# A helical minibinder against a Bacteroidaceae acyltransferase

The target is an acyltransferase from the Bacteroidaceae, and the sequence used here may be just one domain of the protein. Its binding site is a surface of loops that presents aromatic, aliphatic, polar and charged side chains. The binder is a helical miniprotein of 68 residues.

Target sequence: MKVYEKGTIRIERNTEFASGCDFQVHGKGCLSIGEATYFNKYCMISAHQSIRIGGHCMFGPGVKIFDNNHMFSKAEGVSSKLTKGNIVIGNHCWIASDVIILKGAHIGDRCVVGAGCVISGEVPADTLVKQSQHLEYVPIYK

Starting binder sequence: MNKRERLARRFFDLLDEMLLSGEISIEQAAELAYLFWEAESYWIRHGIDPDSDEAERKFWQAIEEQLS

Predicted starting complex, target first:
Amino acid sequence: MKVYEKGTIRIERNTEFASGCDFQVHGKGCLSIGEATYFNKYCMISAHQSIRIGGHCMFGPGVKIFDNNHMFSKAEGVSSKLTKGNIVIGNHCWIASDVIILKGAHIGDRCVVGAGCVISGEVPADTLVKQSQHLEYVPIYK
Amino acid sequence: MNKRERLARRFFDLLDEMLLSGEISIEQAAELAYLFWEAESYWIRHGIDPDSDEAERKFWQAIEEQLS
């Protein structure tokens, strides 16, 4: 775990991380994680504002949690319609493999987020989030 | 880390595996997750130590019933 400049990390008791996890706090960002939460292998957290995660949560392998869109600031500039937002994840959530949680996401208690979902908005408590894939097959040339 | 926390890790790892293998749907996995979360509260309300071997045995019995 790395804290840059004046950021803070608070991790409550019995919270553990498997190998390959990379948690970073930049600037004056804050990361807090409640008790007895578990992160499986290769999870990544990058906090530039505020990421608050509750207790008794389970994170599958490869979950990524970013409260900031670095590419928008760097490559394209920032429009007045783009906001950077805090992330809140409640208690007793299961975030399955390879889920991406983006700035402004608010996930209530007792949620299940299916593998591969991308979350950027409000998920009420007691909700299952699942995603259907829609693929378009376009021939290159005949 | 107490016994209940170790059970939780093993259980959710199992859910992940069954989901990836296609043995269960995401809806079934969510139902099993809720069963786990409800079990702890049930044990506490009924004076059963959630870290006991009895609680764990009863939990696995409930899981087997749910999957049958």

All structures and binding changes described here come from a computational model that scores predicted interfaces, and none is measured.

In the starting complex, the binder's first helix runs past target Asn14, Tyr38, Met58 and Ser97, and its second past His92, Arg110, Val112 and Lys130. Both helices touch target Trp94. Each design is made from the baseline, the best design up to that point, and is compared with it. Substitutions always refer to the binder.

## The surface around target Trp94

Design 1 introduces A8F and D16I, both in the first helix, and is a far poorer predicted binder. Binder Ala8 only grazes target Met58, while binder Asp16 forms a hydrogen bond with target Ser97. Isoleucine cannot make that bond, and phenylalanine may be too bulky for position 8. The model cannot place the new binder reliably, so both explanations remain inferences.

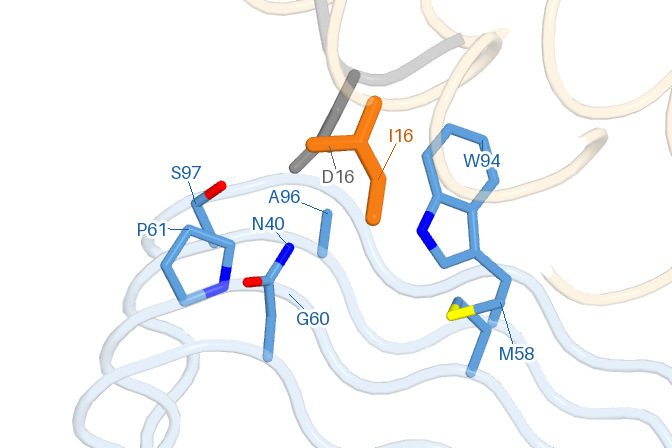
The D16I substitution near target Pro61, Trp94 and Ser97, with the old side chain in gray, the new one in orange and target residues in blue. Throughout, dashed lines are the polar contacts of just the one model drawn; the text counts only contacts that most of the models share.

Design 2, with D16L and W37L, gives a large predicted loss. The hydrogen-bonding group at position 16 is again removed. In the second helix, leucine replaces a broad indole ring that lies against target His92, Cys93, Trp94, Arg110 and Val112. No dependable complex emerges, and either change could be responsible.

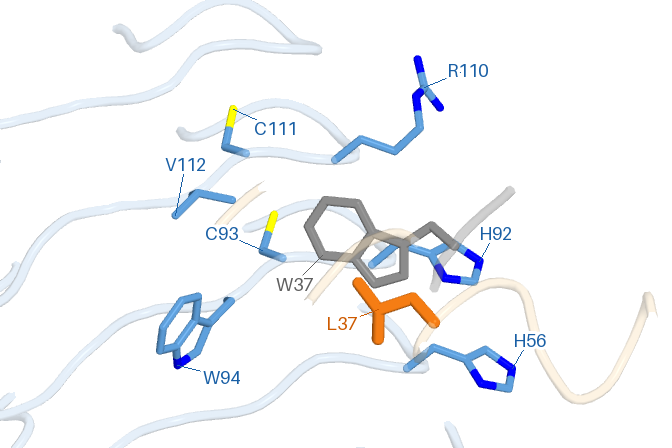
The W37L substitution beside target His92, Cys93, Trp94, Arg110 and Val112.

Design 3 pairs F12A with E27D and is expected to be a weaker binder. Binder Phe12 rests on target Met58 and Trp94, whereas alanine touches Met58 and Tyr38 but no longer reaches Trp94. The shorter Asp27 keeps the salt bridge to target Lys130 but loses the packing against it. New contacts, including one from binder Phe11 to target Met58, suggest that the first helix resettles, apparently without making up for these losses.

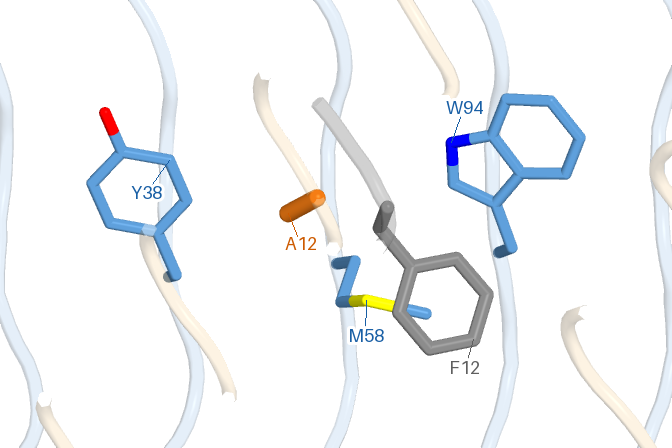
The F12A substitution among target Tyr38, Met58 and Trp94.

## Polar contacts at the margins

The substitutions Y34F and L35A make design 4 inferior by the score. Binder Tyr34 lies against target Arg110 and hydrogen-bonds to its backbone. Phenylalanine, lacking the hydroxyl, gives up both interactions and leans on target Val112 instead. Position 35 has no persistent contact before or after, which makes Y34F the likelier cause, although alanine could affect the binder's own fold.

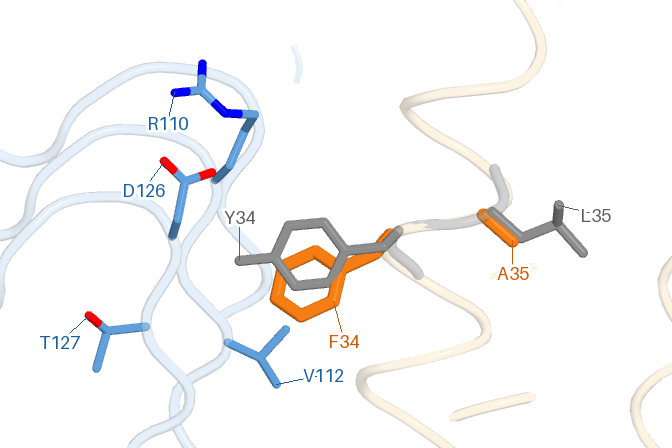
The Y34F and L35A substitutions, with target Arg110, Val112, Asp126 and Thr127.

In design 5, E5A and Y34N are together computed to be unfavorable. Alanine loses the hydrogen bond from binder Glu5 to target Asn14, along with the packing against Asn14 and Ala36. Asparagine at position 34 is polar but probably too short to stand in for tyrosine, and it falls out of contact. A new hydrogen bond from binder Glu40 to target His56, and new packing of binder Glu27 against target Leu128, do not offset the losses.

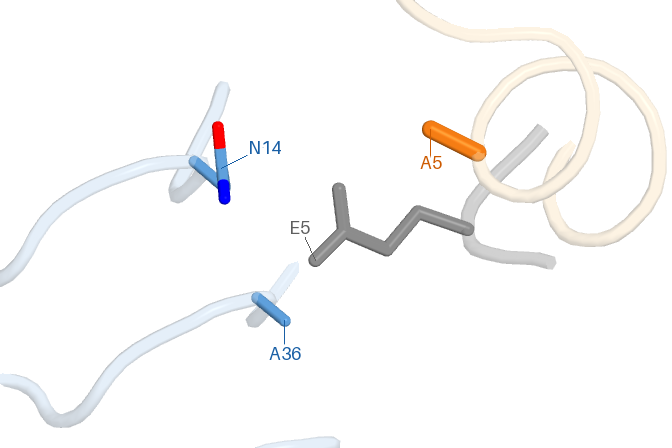
The E5A substitution opposite target Asn14 and Ala36.

## The patches at target His92 and Met58

Design 6 carries F36K and W37M and is expected to be a much weaker binder. Binder Phe36 has no lasting contact with the target, so a lysine there would presumably act through the fold or through overall charge. Methionine at position 37 stays hydrophobic but offers no flat ring to the patch around target His92. The position of the binder becomes too uncertain for new contacts to be read.

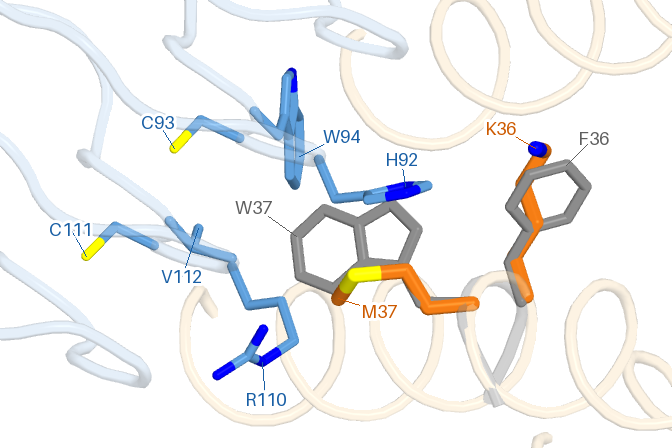
The W37M and F36K substitutions, with target His92, Cys93, Trp94 and Arg110 to Val112.

A large predicted loss follows from F12I and A29Y in design 7. Binder Phe12 and Ala29 both touch target Trp94, one from each helix. Branched isoleucine may fit poorly where the ring lay, and tyrosine may not fit at all in a space occupied by a methyl group. The model finds no convincing arrangement, leaving the two effects unresolved.

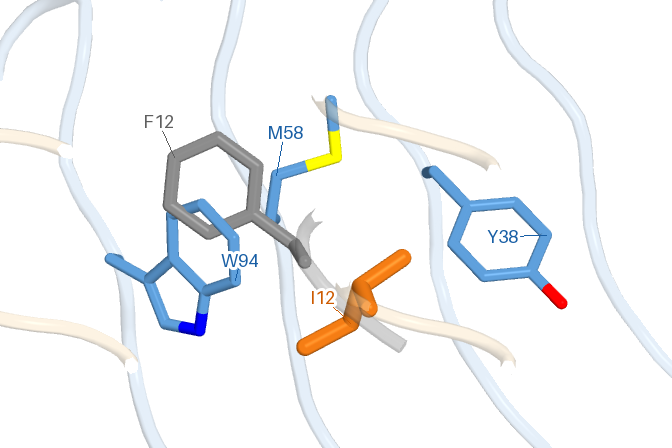
The F12I substitution among target Tyr38, Met58 and Trp94.

With W37V and E38S, design 8 is far inferior by the score. Binder Glu38 has no regular partner on the target, so the more evident cost is the replacement of Trp37 by a small, branched residue that could cover little of the same surface. Both new residues are also relatively poor helix formers. Once more, no trustworthy complex is obtained.

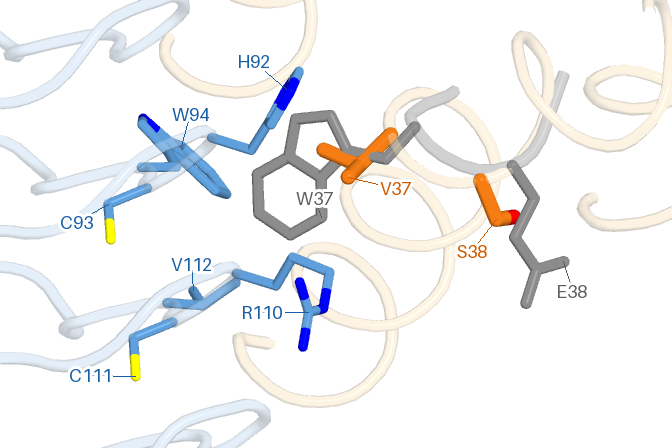
The W37V and E38S substitutions near target His92, Cys93, Trp94 and Arg110.

Design 9 combines N2K with W37F and is a better predicted binder. Position 2 stays clear of the target. Phe37 retains contact with target His92 and Cys93 but gives up Trp94, Arg110 and Val112. Meanwhile, binder Ala33 meets target Trp94, Ala8 settles against Met58, and Glu40 hydrogen-bonds to His56. Some peripheral contacts lapse, including the bond from binder Glu5 to target Asn14.

One reading is that the smaller ring lets the helices seat differently while keeping the aromatic face that leucine, methionine and valine lack. A contribution from N2K cannot be excluded. Both substitutions enter the baseline.

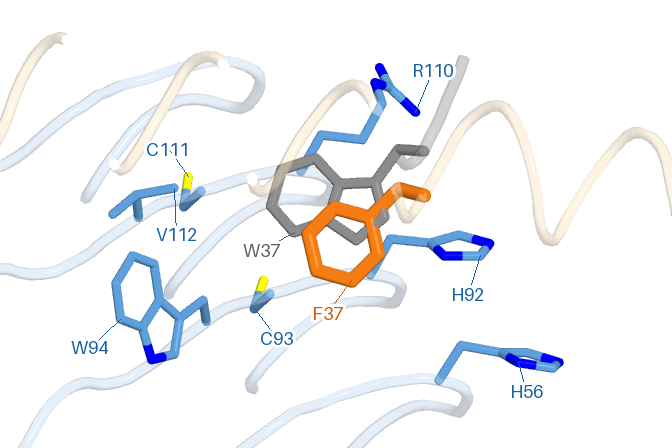
The W37F substitution beside target His92, Cys93, Trp94, Arg110 and Val112.

## Acidic side chains around the rim

Design 10 shortens two acids, through E5D and E27D, and is a poorer predicted binder. Binder Glu5 has no stable contact in this baseline, and Asp5 merely brushes target Asn14 and Ala36. Asp27 preserves the salt bridge to target Lys130. The contacts therefore do not explain the result, though the lower helix propensity of aspartate may contribute.

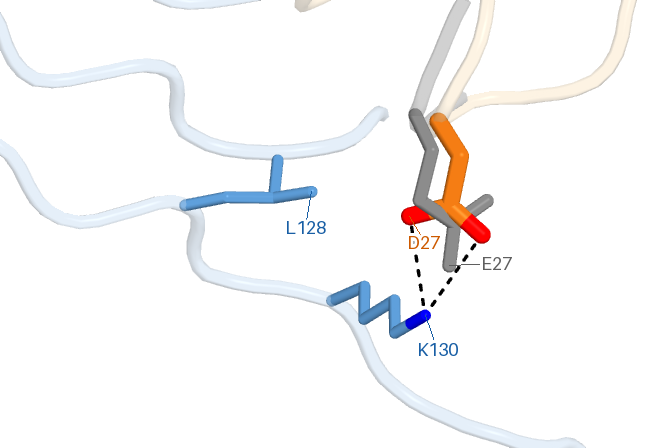
The E27D substitution next to target Leu128 and Lys130.

Design 11 tests E5D with A62M, again at a predicted loss. Asp5 makes the same glancing contacts, and position 62, in the third helix, stays away from the target. Binder Arg9 gains packing against target Glu16, but binder Glu40 parts from target His56. The recurrence of E5D casts suspicion on it without isolating its effect.

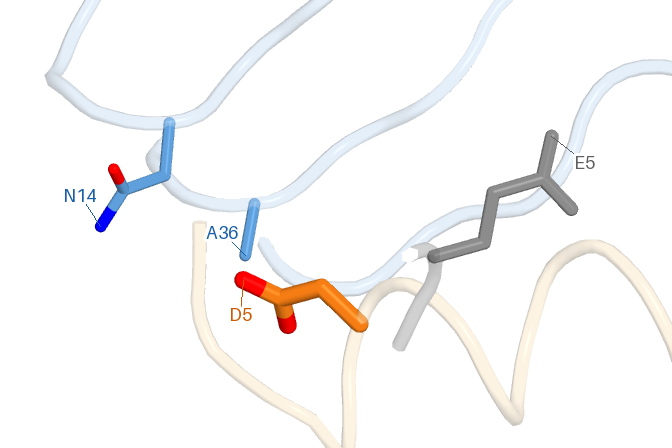
The E5D substitution near target Asn14 and Ala36, with the old binder superimposed on the new pose.

In design 12, E38D and W60L bring a predicted gain. Whereas binder Glu38 makes no sustained contact, Asp38 forms a salt bridge with target Arg110, perhaps because the shorter side chain holds its charge in a more suitable place. Binder Tyr34 adds a hydrogen bond to the backbone of target Thr127, while Ala8 loses contact with Met58. Position 60, in the third helix, remains outside the interface, but an indirect effect is possible. Both substitutions are carried forward.

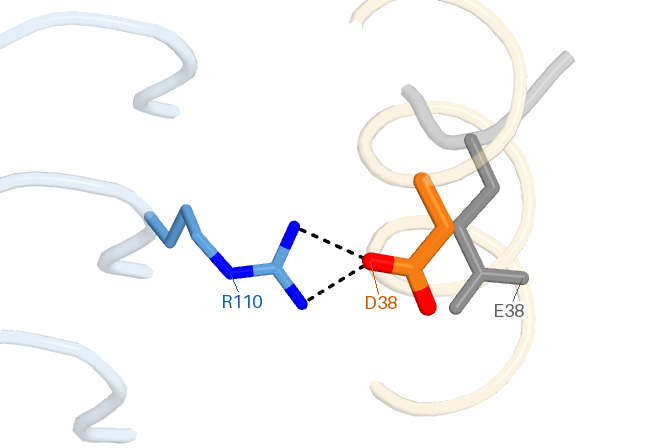
The E38D substitution opposite target Arg110.

## The first helix at target Asn40

Design 13, bearing D13T and A39S, is expected to be a stronger binder. In the baseline, binder Asp13 only skims target Asn40. Threonine, whose hydroxyl can donate or accept a hydrogen bond, forms one with it. Position 39 does not engage the target in either form.

Binder Glu5 returns to target Asn14 and Ala36, and Ala8 to Met58, while the hydrogen bonds from binder Arg9 to target Tyr38, Tyr34 to Thr127 and Glu40 to His56 disappear. The gain may thus reflect a small resettling of the whole interface as well as the new bond. This design becomes the baseline.

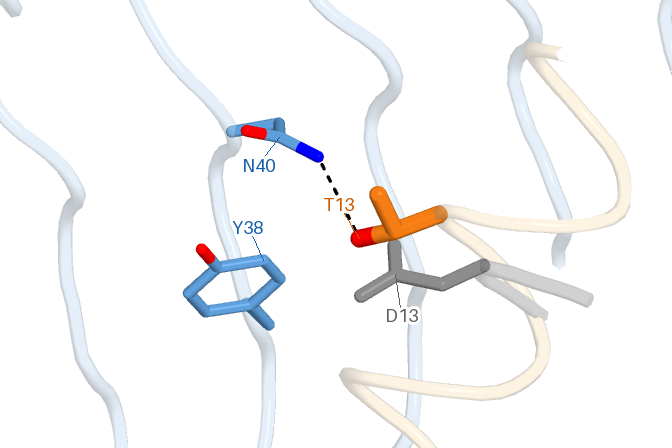
The D13T substitution beside target Tyr38 and Asn40.

## The second helix from target His92 to Leu128

In design 14, Y34F and F37Q are computed to be strongly unfavorable. Phe34 keeps contact with target Val112 but loses Arg110, including the backbone hydrogen bond. Gln37 touches target His92 and hydrogen-bonds to its backbone, yet no longer reaches Cys93. The salt bridge from binder Asp38 to target Arg110 also breaks, and binder Ala8 leaves target Met58. A new polar bond seems a poor exchange for the ring and the hydroxyl together.

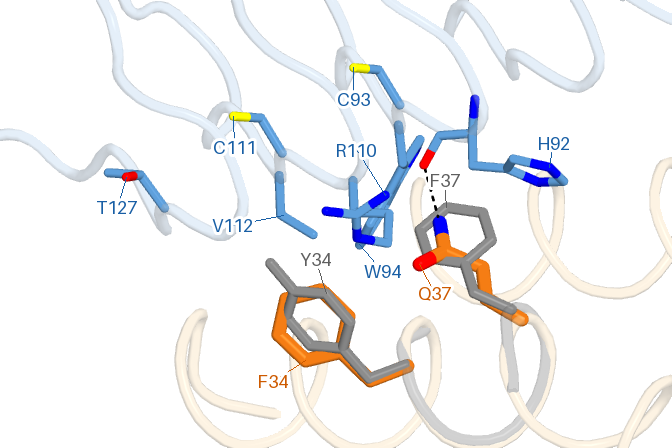
The F37Q and Y34F substitutions, with target His92, Cys93, Arg110 and Val112.

F12M and A30S make design 15 a much poorer predicted binder, for which the model settles on no reliable complex. Methionine removes the ring that lies against target Met58 and Trp94. Serine brings a hydroxyl to the place where binder Ala30 meets the nonpolar target residues Val112 and Leu128, and burying it there is probably costly. Since even the design with alanine at position 12 retains a defined complex, the partner substitutions here and in design 7 may matter considerably.

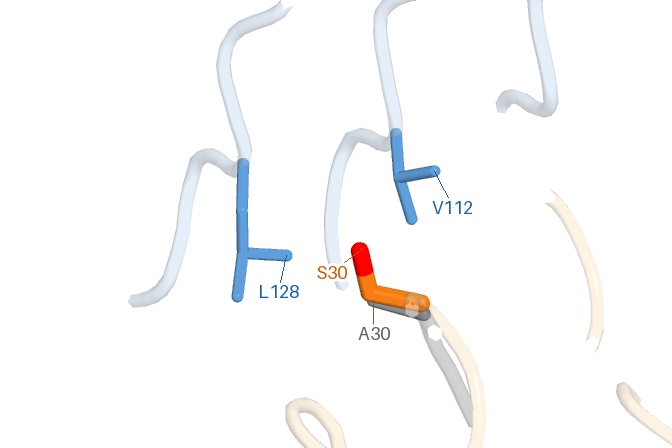
The A30S substitution facing target Val112 and Leu128.

## The first helix at target Glu16 and Ser97

Design 16 introduces R9F and D16R and is far inferior by the score. Phe9 still lies against target Tyr38 but cannot form the salt bridge that Arg9 makes with target Glu16. In the baseline, binder Asp16 nestles against target Pro61 and Trp94 and hydrogen-bonds to Trp94 and to both the side chain and backbone of Ser97. Arginine only grazes these residues, and binder Thr13 and Leu20 also lose their partners, target Asn40 and Ser97. Like isoleucine and leucine, arginine lacks the compact hydrogen-bond acceptor that this site appears to suit.

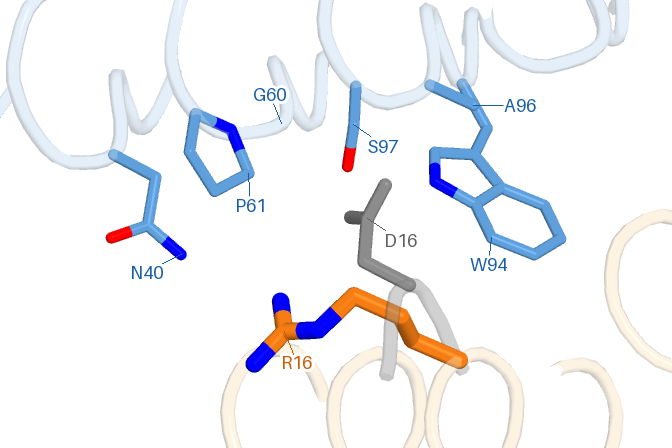
The D16R substitution near target Pro61, Trp94 and Ser97.

## What the target wants from a binder

The best design overall is design 13, which carries N2K, D13T, W37F, E38D, A39S and W60L. It is a far better predicted binder than the starting design, and its interface is modelled with confidence.

Final binder sequence: MKKRERLARRFFTLLDEMLLSGEISIEQAAELAYLFFDSESYWIRHGIDPDSDEAERKFLQAIEEQLS

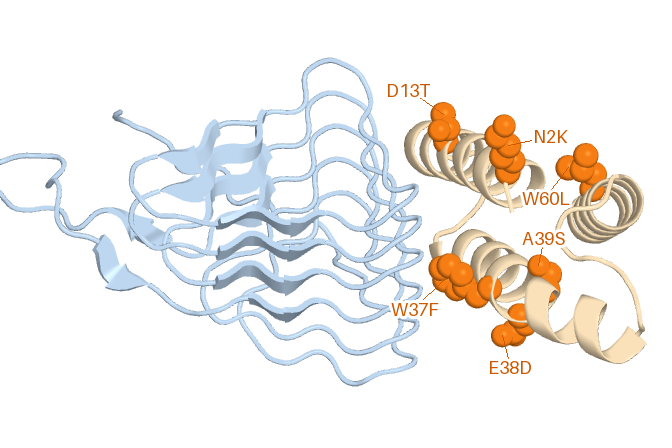
The final complex, with the target in pale blue, the binder in pale orange and the side chains that differ from the start as orange spheres.

The predictions favor a closely fitted nonpolar center around target Trp94, supplied by binder Phe12, Leu15, Ala29 and Ala33. Beside it, binder Ala8 meets target Met58, while Ile26 and Ala30 cover the surface around Leu128. Position 37 appears to need an aromatic ring against target His92 and Cys93, and the design with phenylalanine is preferred to the one with tryptophan.

Around this center, the predictions favor polar side chains of suitable length. On the first helix, these are arginine at position 9 for target Glu16, threonine at 13 for Asn40, and aspartate at 16 for Trp94 and Ser97. On the second, they are glutamate at position 27 for target Lys130, and tyrosine at 34 and aspartate at 38 for Arg110.

The changes to avoid are removing the rings at positions 12 and 37, adding bulk at 8 or 29, introducing polarity at 30, replacing Arg9, Asp16 or Tyr34, and shortening Glu5 or Glu27. Because every substitution is tested with a partner, these preferences are inferences, best supported where the same position gives a consistent result across designs.